Nanobody variants against a GntR family regulatory protein from Micromonosporaceae

Target sequence: MTSPLNNVPLYRQLADVLAREIEEGKLRPGQPLPSELHLQQTYGVARGTVRMAMRELRERGLVVTVHARGTFVADRT

Starting nanobody, numbered sequentially along the chain: EVQLVESGGGLVQPGGSLTLSCAASGSTSSINNMAWYRQAPGKKRELVAGITRGGLTNFMDSVKGRFTISRDNAKNSVYLQMNSLRAEDTAVYYCAASNELDLNSSAEFDYWGQGTLVTVSS

Backbone model:
């Protein structure tokens, strides 16, 4: 076990990229995030990496997951 | 089939900077990972830095903070910016590419370039 343990994990990097897009207003409150499949294809990462990134963003309060509807940028008001 | 061509190697002074480029051609749409390896005389080839299609990265410990890696998917190219170069960075640098997702095991890269020499000497 070498590569991921020596660096910032890929899921955290993906979360940070998406968090930055939210901060910059490129992803607006209430806007749906791209699908898990779209994120996998766009970033070249496995599904598990995407799921862990979404968990990280939820824990930071930046997104909310609505059952049967998807994951959306949180309303910060 | 994918072909990788490195460029940008040369002689540089300690503390100097150099940018390596690698252009991919052929069946490039399926490439997920690209990476730079290096091999100094008498040493094993080692991973320097890797980058996913979406720009997520990893680095060997000795180059963190000194090297950066970037990628231009429209040009099918990857770049290694090397700053604060040291004598121990002297090596032949190889570009590698893989269809694998994430930056997992580096030993299984599918495609390799012929290398470009970087010499850091005072």
């Amino acid at each position: 076990m070498t590569s991921p343990l020596n660096n910032v994990p890929l899921y955290r990097q993906l979360a940070d990229v998406l968090a930055r897009e939210i901060e910059e207003g490129k992803l607006r409150p209430g806007q749906p995030l791209p699908s898990e499949l779209h994120l996998q294809q766009t970033y070249g990462v496995a599904r598990g990496t995407v799921r862990m990134a979404m968990r990280e963003l939820r824990e930071r309060g930046l997104v909310v997951t609505v059952h049967a509807r998807g994951t959306f940028v949180a309303d910060r008001t | 089939e994918v072909q990788l061509v490195e460029s940008g190697g040369g002689l540089v002074q300690p503390g100097g900077s150099l940018t390596l480029s690698c252009a991919a051609s052929g069946s490039t749409s399926s490439i997920n990972n690209m990476a730079w390896y290096r091999q100094a005389p008498g040493k094993k080839r080692e991973l320097v830095a890797g980058i996913t299609r979406g720009g997520l990265t990893n680095f060997m410990d000795s180059v963190k903070g000194r090297f950066t890696i970037s990628r231009d998917n429209a040009k099918n190219s990857v770049y290694l910016q090397m700053n604060s170069l040291r004598a121990e960075d002297t090596a032949v640098y190889y570009c590698a590419a893989s269809n694998e997702l994430d930056l997992n095991s580096s030993a299984e890269f599918d495609y390799w370039g012929q290398g470009t020499l970087v010499t850091v000497s005072s």

All structures and outcomes here were computed, and none was measured in a laboratory.

Trial 1. The first replacements were p.Thr52Trp + p.Asn58Leu + p.Asp102Gln. In the binder's CDR2, Thr52 hydrogen-bonded to the backbone of target Tyr43, and Asn58 grazed target Asn7. In CDR3, Asp102 lay against target Leu10, Val45 and Ala46 and hydrogen-bonded to Gly44, Ala46 and Thr49. Predicted binding dropped relative to the start. No reliable pose emerged, but disturbing the short polar side chains at 52 and 102 was a plausible cause.

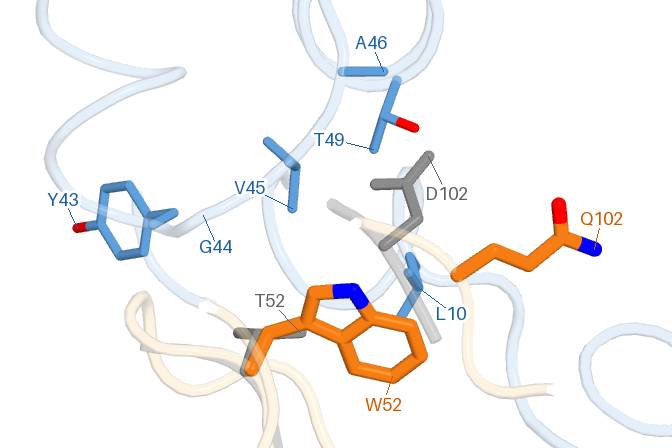
Binder p.Asp102Gln + p.Thr52Trp overlaid on the earlier pose, with old side chains gray, new ones orange, and target residues, including Tyr43, Ala46 and Thr49, blue. Only one of the repeated predictions is pictured each time, with dashes for its possible hydrogen bonds; the text follows the consensus of the predictions, so the two can differ.

Trial 2. Next, p.Leu103Gly removed a CDR3 side chain that only brushed target Leu10. The variant was predicted to bind less strongly than the start. Its placement was uncertain; glycine may have loosened the loop beside binder Asp102.

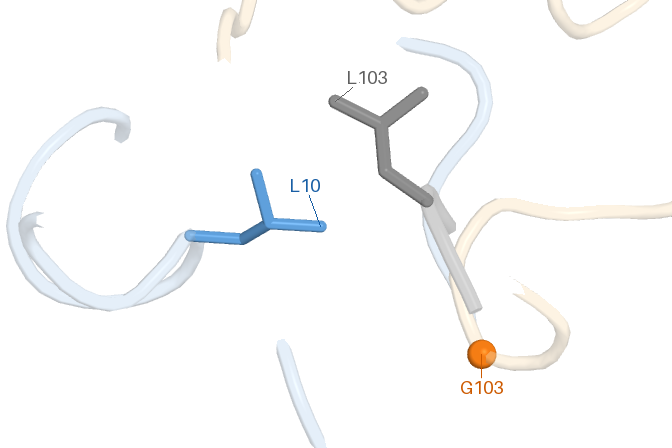
Binder p.Leu103Gly overlaid on the earlier pose, with target Leu10.

Trial 3. In p.Leu56Ser + p.Phe59Tyr + p.Leu103Ile, the old Leu56 rested on target Leu10, Gln13 and Leu14, while Phe59 and Leu103 skimmed target Asn7 and Leu10, respectively. Against the start, modelled binding was weaker. The pose was unresolved, though serine would probably cover that largely nonpolar helix surface poorly.

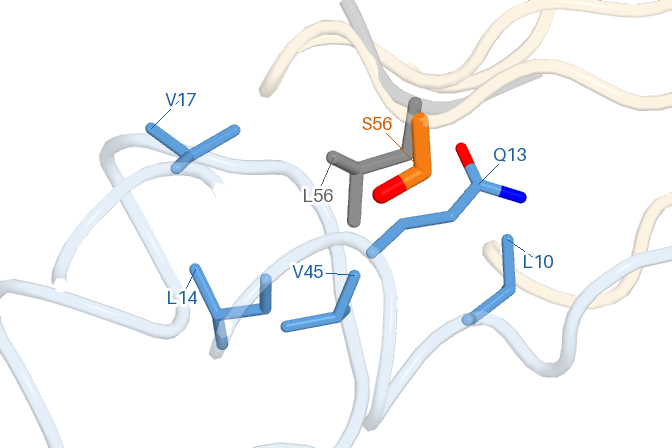
Binder p.Leu56Ser overlaid on the earlier pose, with target Leu10, Gln13 and Leu14.

Trial 4. The set p.Thr57Ser + p.Leu101Glu + p.Asp102Thr changed Thr57, whose backbone bonded to target Gln13, Leu101, which covered target Gly44 and Val45, and Asp102 on the same target loop. It left the predicted hold looser. No dependable contacts emerged; a charge at 101 or the lost carboxylate at 102 could have been responsible.

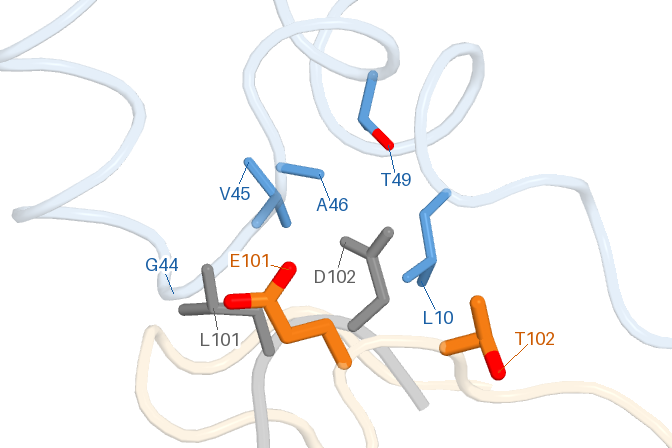
Binder p.Asp102Thr + p.Leu101Glu with target Gly44, Val45, Ala46 and Thr49.

Trial 5. With p.Arg53Ile + p.Asn58Arg + p.Asp102Leu, the binder gave up Arg53, hydrogen-bonded to the backbone of target Gln41, along with Asn58 near target Asn7 and Asp102 at target Ala46 and Thr49. The prediction looked like a step backward, so the start remained the best design so far. The variant had no trustworthy pose, but leucine cannot make aspartate's side-chain hydrogen bonds, which may have mattered.

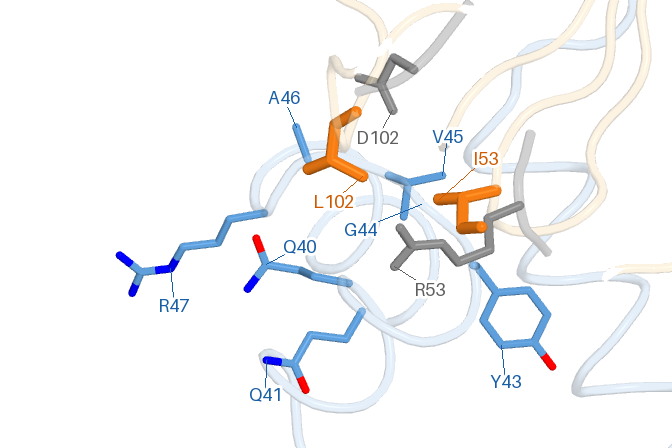
Binder p.Asp102Leu + p.Arg53Ile overlaid on the earlier pose, with target Gln41, Gly44 and Ala46.

Trial 6. The pair p.Arg53Ile + p.Thr57Gln changed the residues bonded to target Gln41 and Gln13. Predicted binding rose, and both replacements were carried forward. Ile53 lightly touched target Gln41 through Gly44, and Gln57 kept the backbone bond to target Gln13. Binder Leu101 gained contact with target Ala46, while Gly54 lost its backbone bond to target Tyr43 and Leu56 its packing against target Leu10. The loops may have settled more comfortably, but neither replacement could be credited alone.

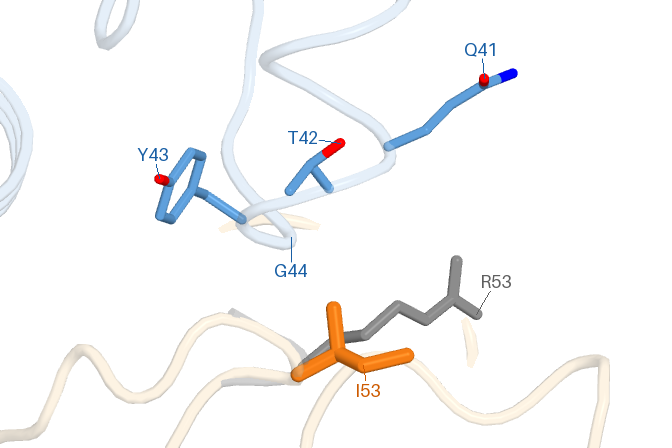
Binder p.Arg53Ile with target Gln41 through Gly44.

Trial 7. Then p.Ile53Tyr put an aromatic ring where isoleucine skimmed target Gln41 through Gly44. The variant was predicted to bind far less strongly than the best design so far. It could not be placed reliably; the ring was perhaps too bulky for the end of that target helix.

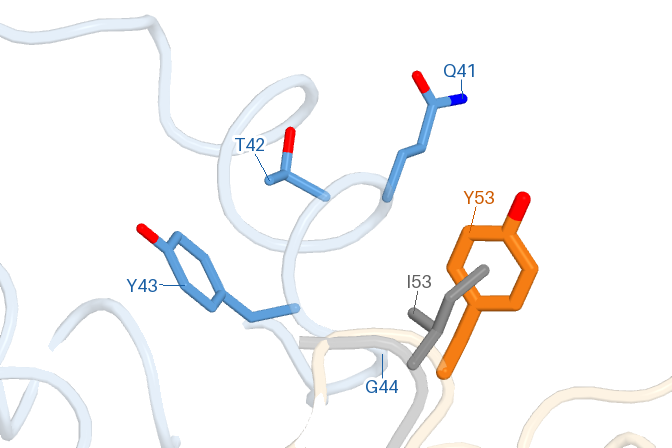
Binder p.Ile53Tyr with target Gln41 through Gly44.

Trial 8. The replacement p.Gly54Leu added a side chain where glycine just reached target Thr42 and Tyr43. Computed binding was much weaker. With no clear pose, the likeliest reading was that this CDR2 turn needed glycine's small size or backbone freedom.

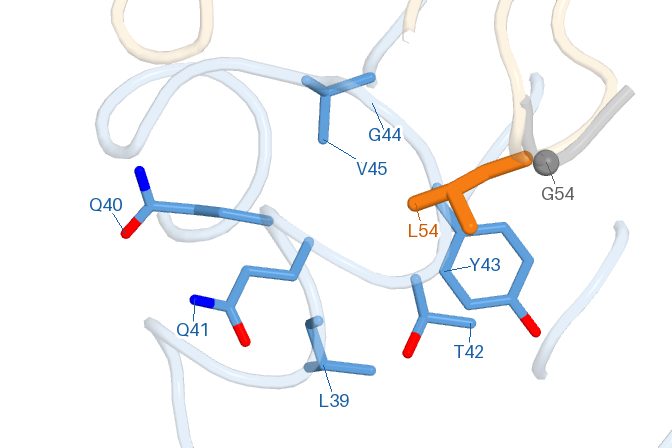
Binder p.Gly54Leu overlaid on the earlier pose, with target Leu39 through Val45.

Trial 9. In p.Gly54Met + p.Leu56Tyr, the same glycine changed together with the leucine lying against target Gln13 and Leu14. This left the modelled hold far looser. The geometry was uncertain, but either larger side chain could have crowded the target helices.

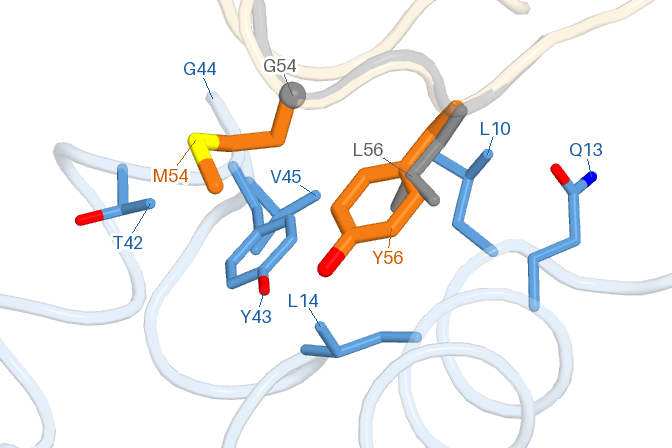
Binder p.Leu56Tyr + p.Gly54Met overlaid on the earlier pose, with target Gln13, Leu14 and Tyr43.

Trial 10. The combination p.Leu56Ile + p.Phe59Tyr + p.Asp102Glu altered Leu56 on target Gln13 and Leu14, Phe59 near target Asn6, and Asp102 with its bonds to target Gly44, Ala46 and Thr49. In the prediction it looked like a large step backward. No convincing pose emerged. Since each replacement kept similar chemistry, exact shape or reach probably mattered at one or more of these sites.

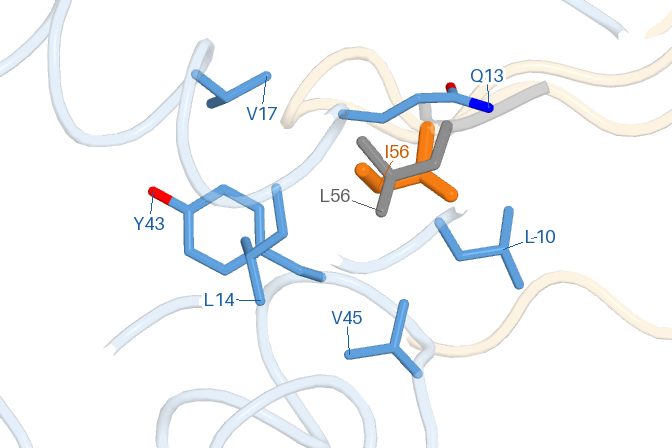
Binder p.Leu56Ile with target Leu10, Gln13 and Leu14.

Trial 11. Next came p.Thr52Val + p.Ile53Pro + p.Leu56Met. Thr52 bonded to target Tyr43 and pressed against Gly44, Ile53 grazed the same stretch, and Leu56 met target Gln13 and Leu14. Predicted binding fell sharply. The contacts could not be read, but the missing hydroxyl at 52 and proline's backbone constraint were both suspects.

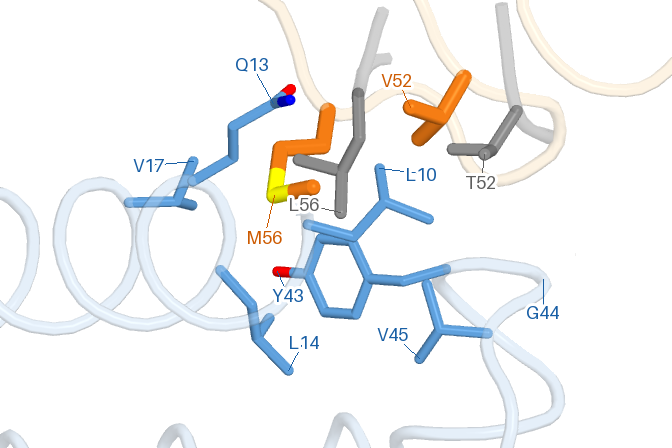
Binder p.Leu56Met + p.Thr52Val with target Gln13, Leu14, Tyr43 and Gly44.

Trial 12. The single replacement p.Asn58Gly removed a side chain that by now hydrogen-bonded to target Gln13. The variant was predicted to bind more strongly and became the best design so far. Gly58 lightly touched target Leu5 and Asn7, and binder Gly54 regained its backbone bond to target Tyr43. Making room for the target's N-terminal loop may have been worth more than the lost bond.

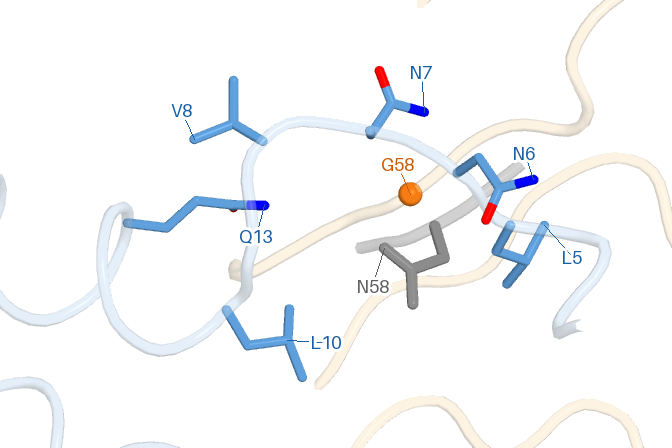
Binder p.Asn58Gly with target Leu5, Asn7 and Gln13.

Trial 13. With p.Phe59Met, the binder changed a residue that lay against target Asn7 and bonded through its backbone to Asn6 and Asn7. Modelled binding was about the same, and Phe59 stayed. Met59 kept only the backbone bond to target Asn6, while binder Asp61 gained a hydrogen bond to that residue, possibly offsetting the losses.

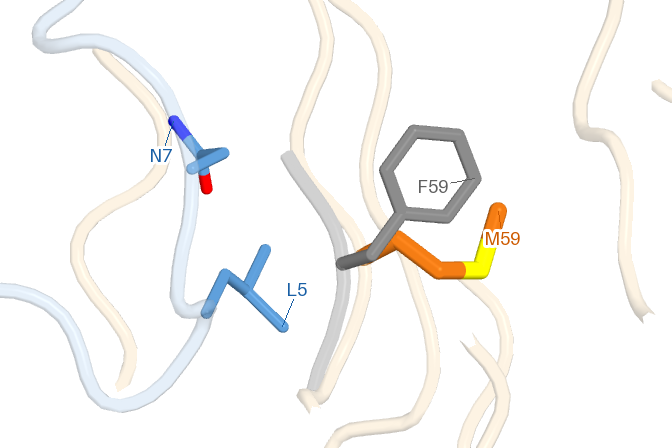
Binder p.Phe59Met with target Leu5 and Asn7.

Trial 14. Then p.Gly54Arg replaced the glycine bonded backbone to backbone with target Tyr43. The predicted hold became far looser. No reliable pose was found, but, as with leucine and methionine, a large side chain probably did not suit this turn.

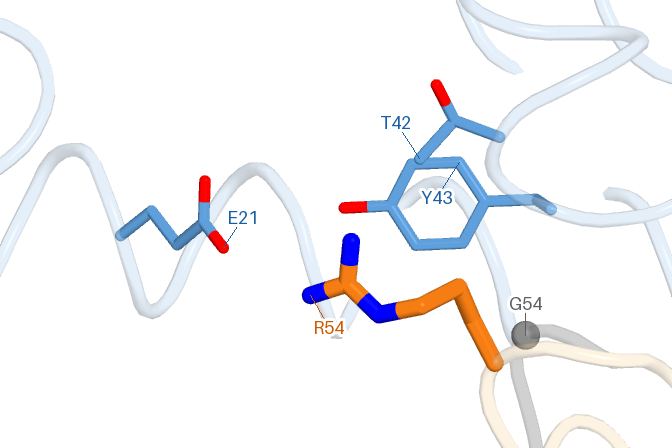
Binder p.Gly54Arg with target Glu21, Thr42 and Tyr43.

Trial 15. The replacement p.Gly50Ser changed a CDR2 residue in faint contact with target Leu5. Computationally, it looked like a major setback. Ser50 touched target Leu5 just as faintly, so the contacts did not explain the result.

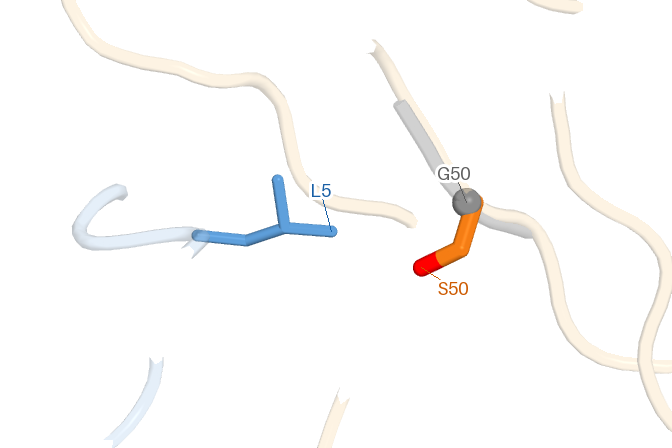
Binder p.Gly50Ser with target Leu5.

Trial 16. In p.Gly58Lys + p.Leu103Ile + p.Ser106Gly, Gly58 had skimmed target Leu5 and Asn7, Leu103 had nestled against target Leu5 and Leu10, and Ser106 had no persistent partner. Predicted binding dropped steeply. The pose shifted, Ile103 retained only target Leu10, and neither Lys58 nor Gly106 made steady contact. Binder Leu47 and Asp102 lost their packing against target Leu5 and Leu10, respectively, and Phe59 its backbone bond to target Asn6. Lysine's bulk or isoleucine's branching may have displaced the target's N-terminal loop.

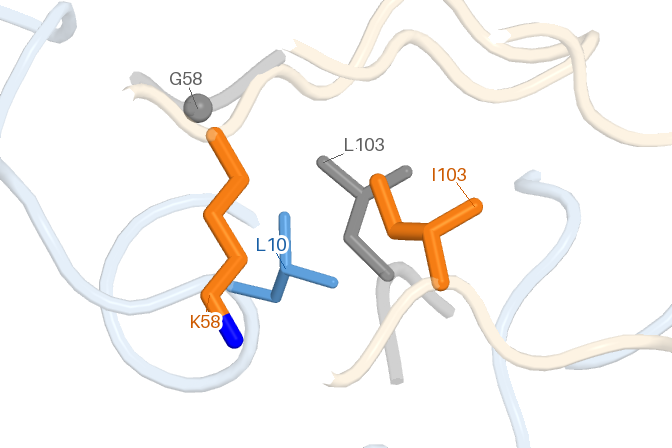
Binder p.Leu103Ile + p.Gly58Lys with target Leu10, the old binder overlaid on the new pose.

Trial 17. The set p.Thr52Phe + p.Ile53Tyr + p.Phe59Lys changed Thr52 and Ile53 beside target Tyr43 and Gly44, and Phe59 along target Asn6 and Asn7. The variant was expected to bind far less strongly than the best design so far. Its pose was unresolved. Tyr53 had been costly alone in trial 7 and might have sufficed here.

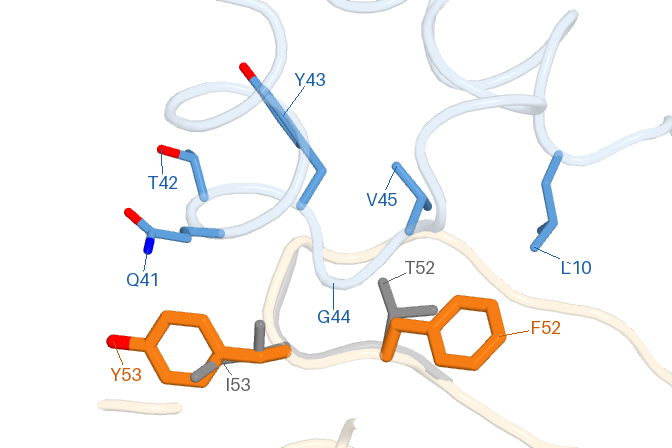
Binder p.Thr52Phe + p.Ile53Tyr overlaid on the earlier pose, with target Gln41 through Val45.

Trial 18. The combination p.Gln57Thr + p.Asn104Lys + p.Phe109Leu restored threonine where the backbone bonded to target Gln13, and changed two CDR3 residues lacking steady target contacts. Against the best design so far, predicted binding was tighter, and all three were kept. Thr57 retained the bond, Lys104 lay against target Met1, and Leu109 made no lasting contact; binder Gly54 lost its bond to target Tyr43. Lysine's long aliphatic stem may have helped, although its effect was not isolated.

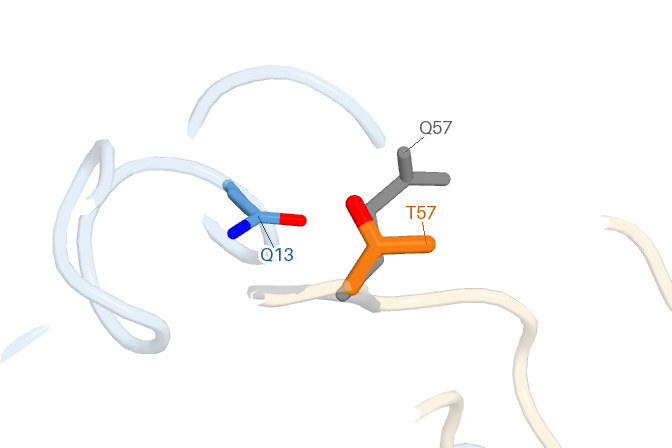
Binder p.Gln57Thr with target Gln13.

Trial 19. The pair p.Leu56Ser + p.Phe59Tyr changed the leucine on target Gln13 and Leu14 and the phenylalanine whose backbone bonded to target Asn6 and Asn7. It left the computed hold much looser, and neither was kept. No dependable pose emerged. As in trial 3, lost nonpolar contact at 56 was a likely cause, though tyrosine could have contributed.

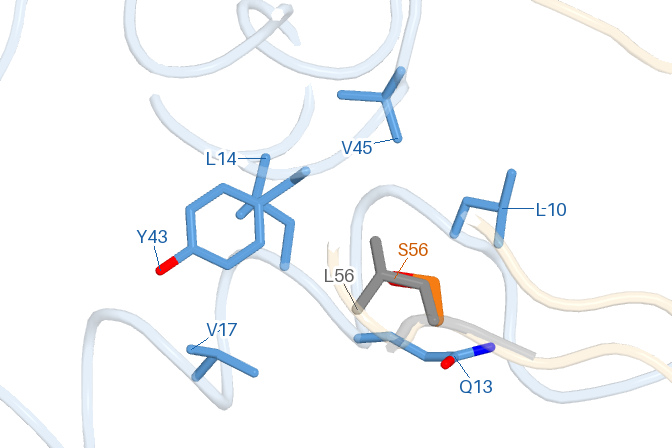
Binder p.Leu56Ser overlaid on the earlier pose, with target Gln13, Leu14 and Val17.

The best design overall came from trial 18 and differed from the start by p.Arg53Ile + p.Asn58Gly + p.Asn104Lys + p.Phe109Leu. It ranked far above the start in predicted binding, with moderate confidence in the modelled interface.

Final sequence: EVQLVESGGGLVQPGGSLTLSCAASGSTSSINNMAWYRQAPGKKRELVAGITIGGLTGFMDSVKGRFTISRDNAKNSVYLQMNSLRAEDTAVYYCAASNELDLKSSAELDYWGQGTLVTVSS

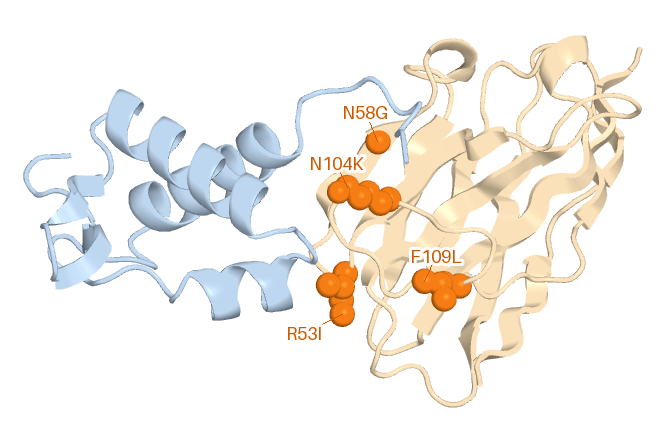
The whole final complex, with the target pale blue, the binder pale orange and side chains that differ from the start as orange spheres.

The predictions favored a binder that held the target's Gly44 to Ala46 loop with nonpolar Leu101 and short, acidic Asp102, which also bonded to target Thr49. In CDR2 they favored small, polar Thr52 at the backbone of target Tyr43, and Leu56 against target Gln13 and Leu14. The target's N-terminal stretch was met by binder Leu47 and Leu103 around target Leu5, Asp61 at target Asn6, and Lys104 at target Met1. Binder positions 57 and 59 hydrogen-bonded through their backbones and allowed some variation: threonine or glutamine at 57, phenylalanine or methionine at 59.

The predictions also favored glycine at binder positions 50, 54 and 58, and isoleucine over tyrosine at 53. The clearest things to avoid were serine at 50, tyrosine at 53, large side chains at 54 and glycine at 103. Every variant altering 52, 56, 101 or 102 also ranked lower, but those replacements always came with others, so their individual importance remained an inference.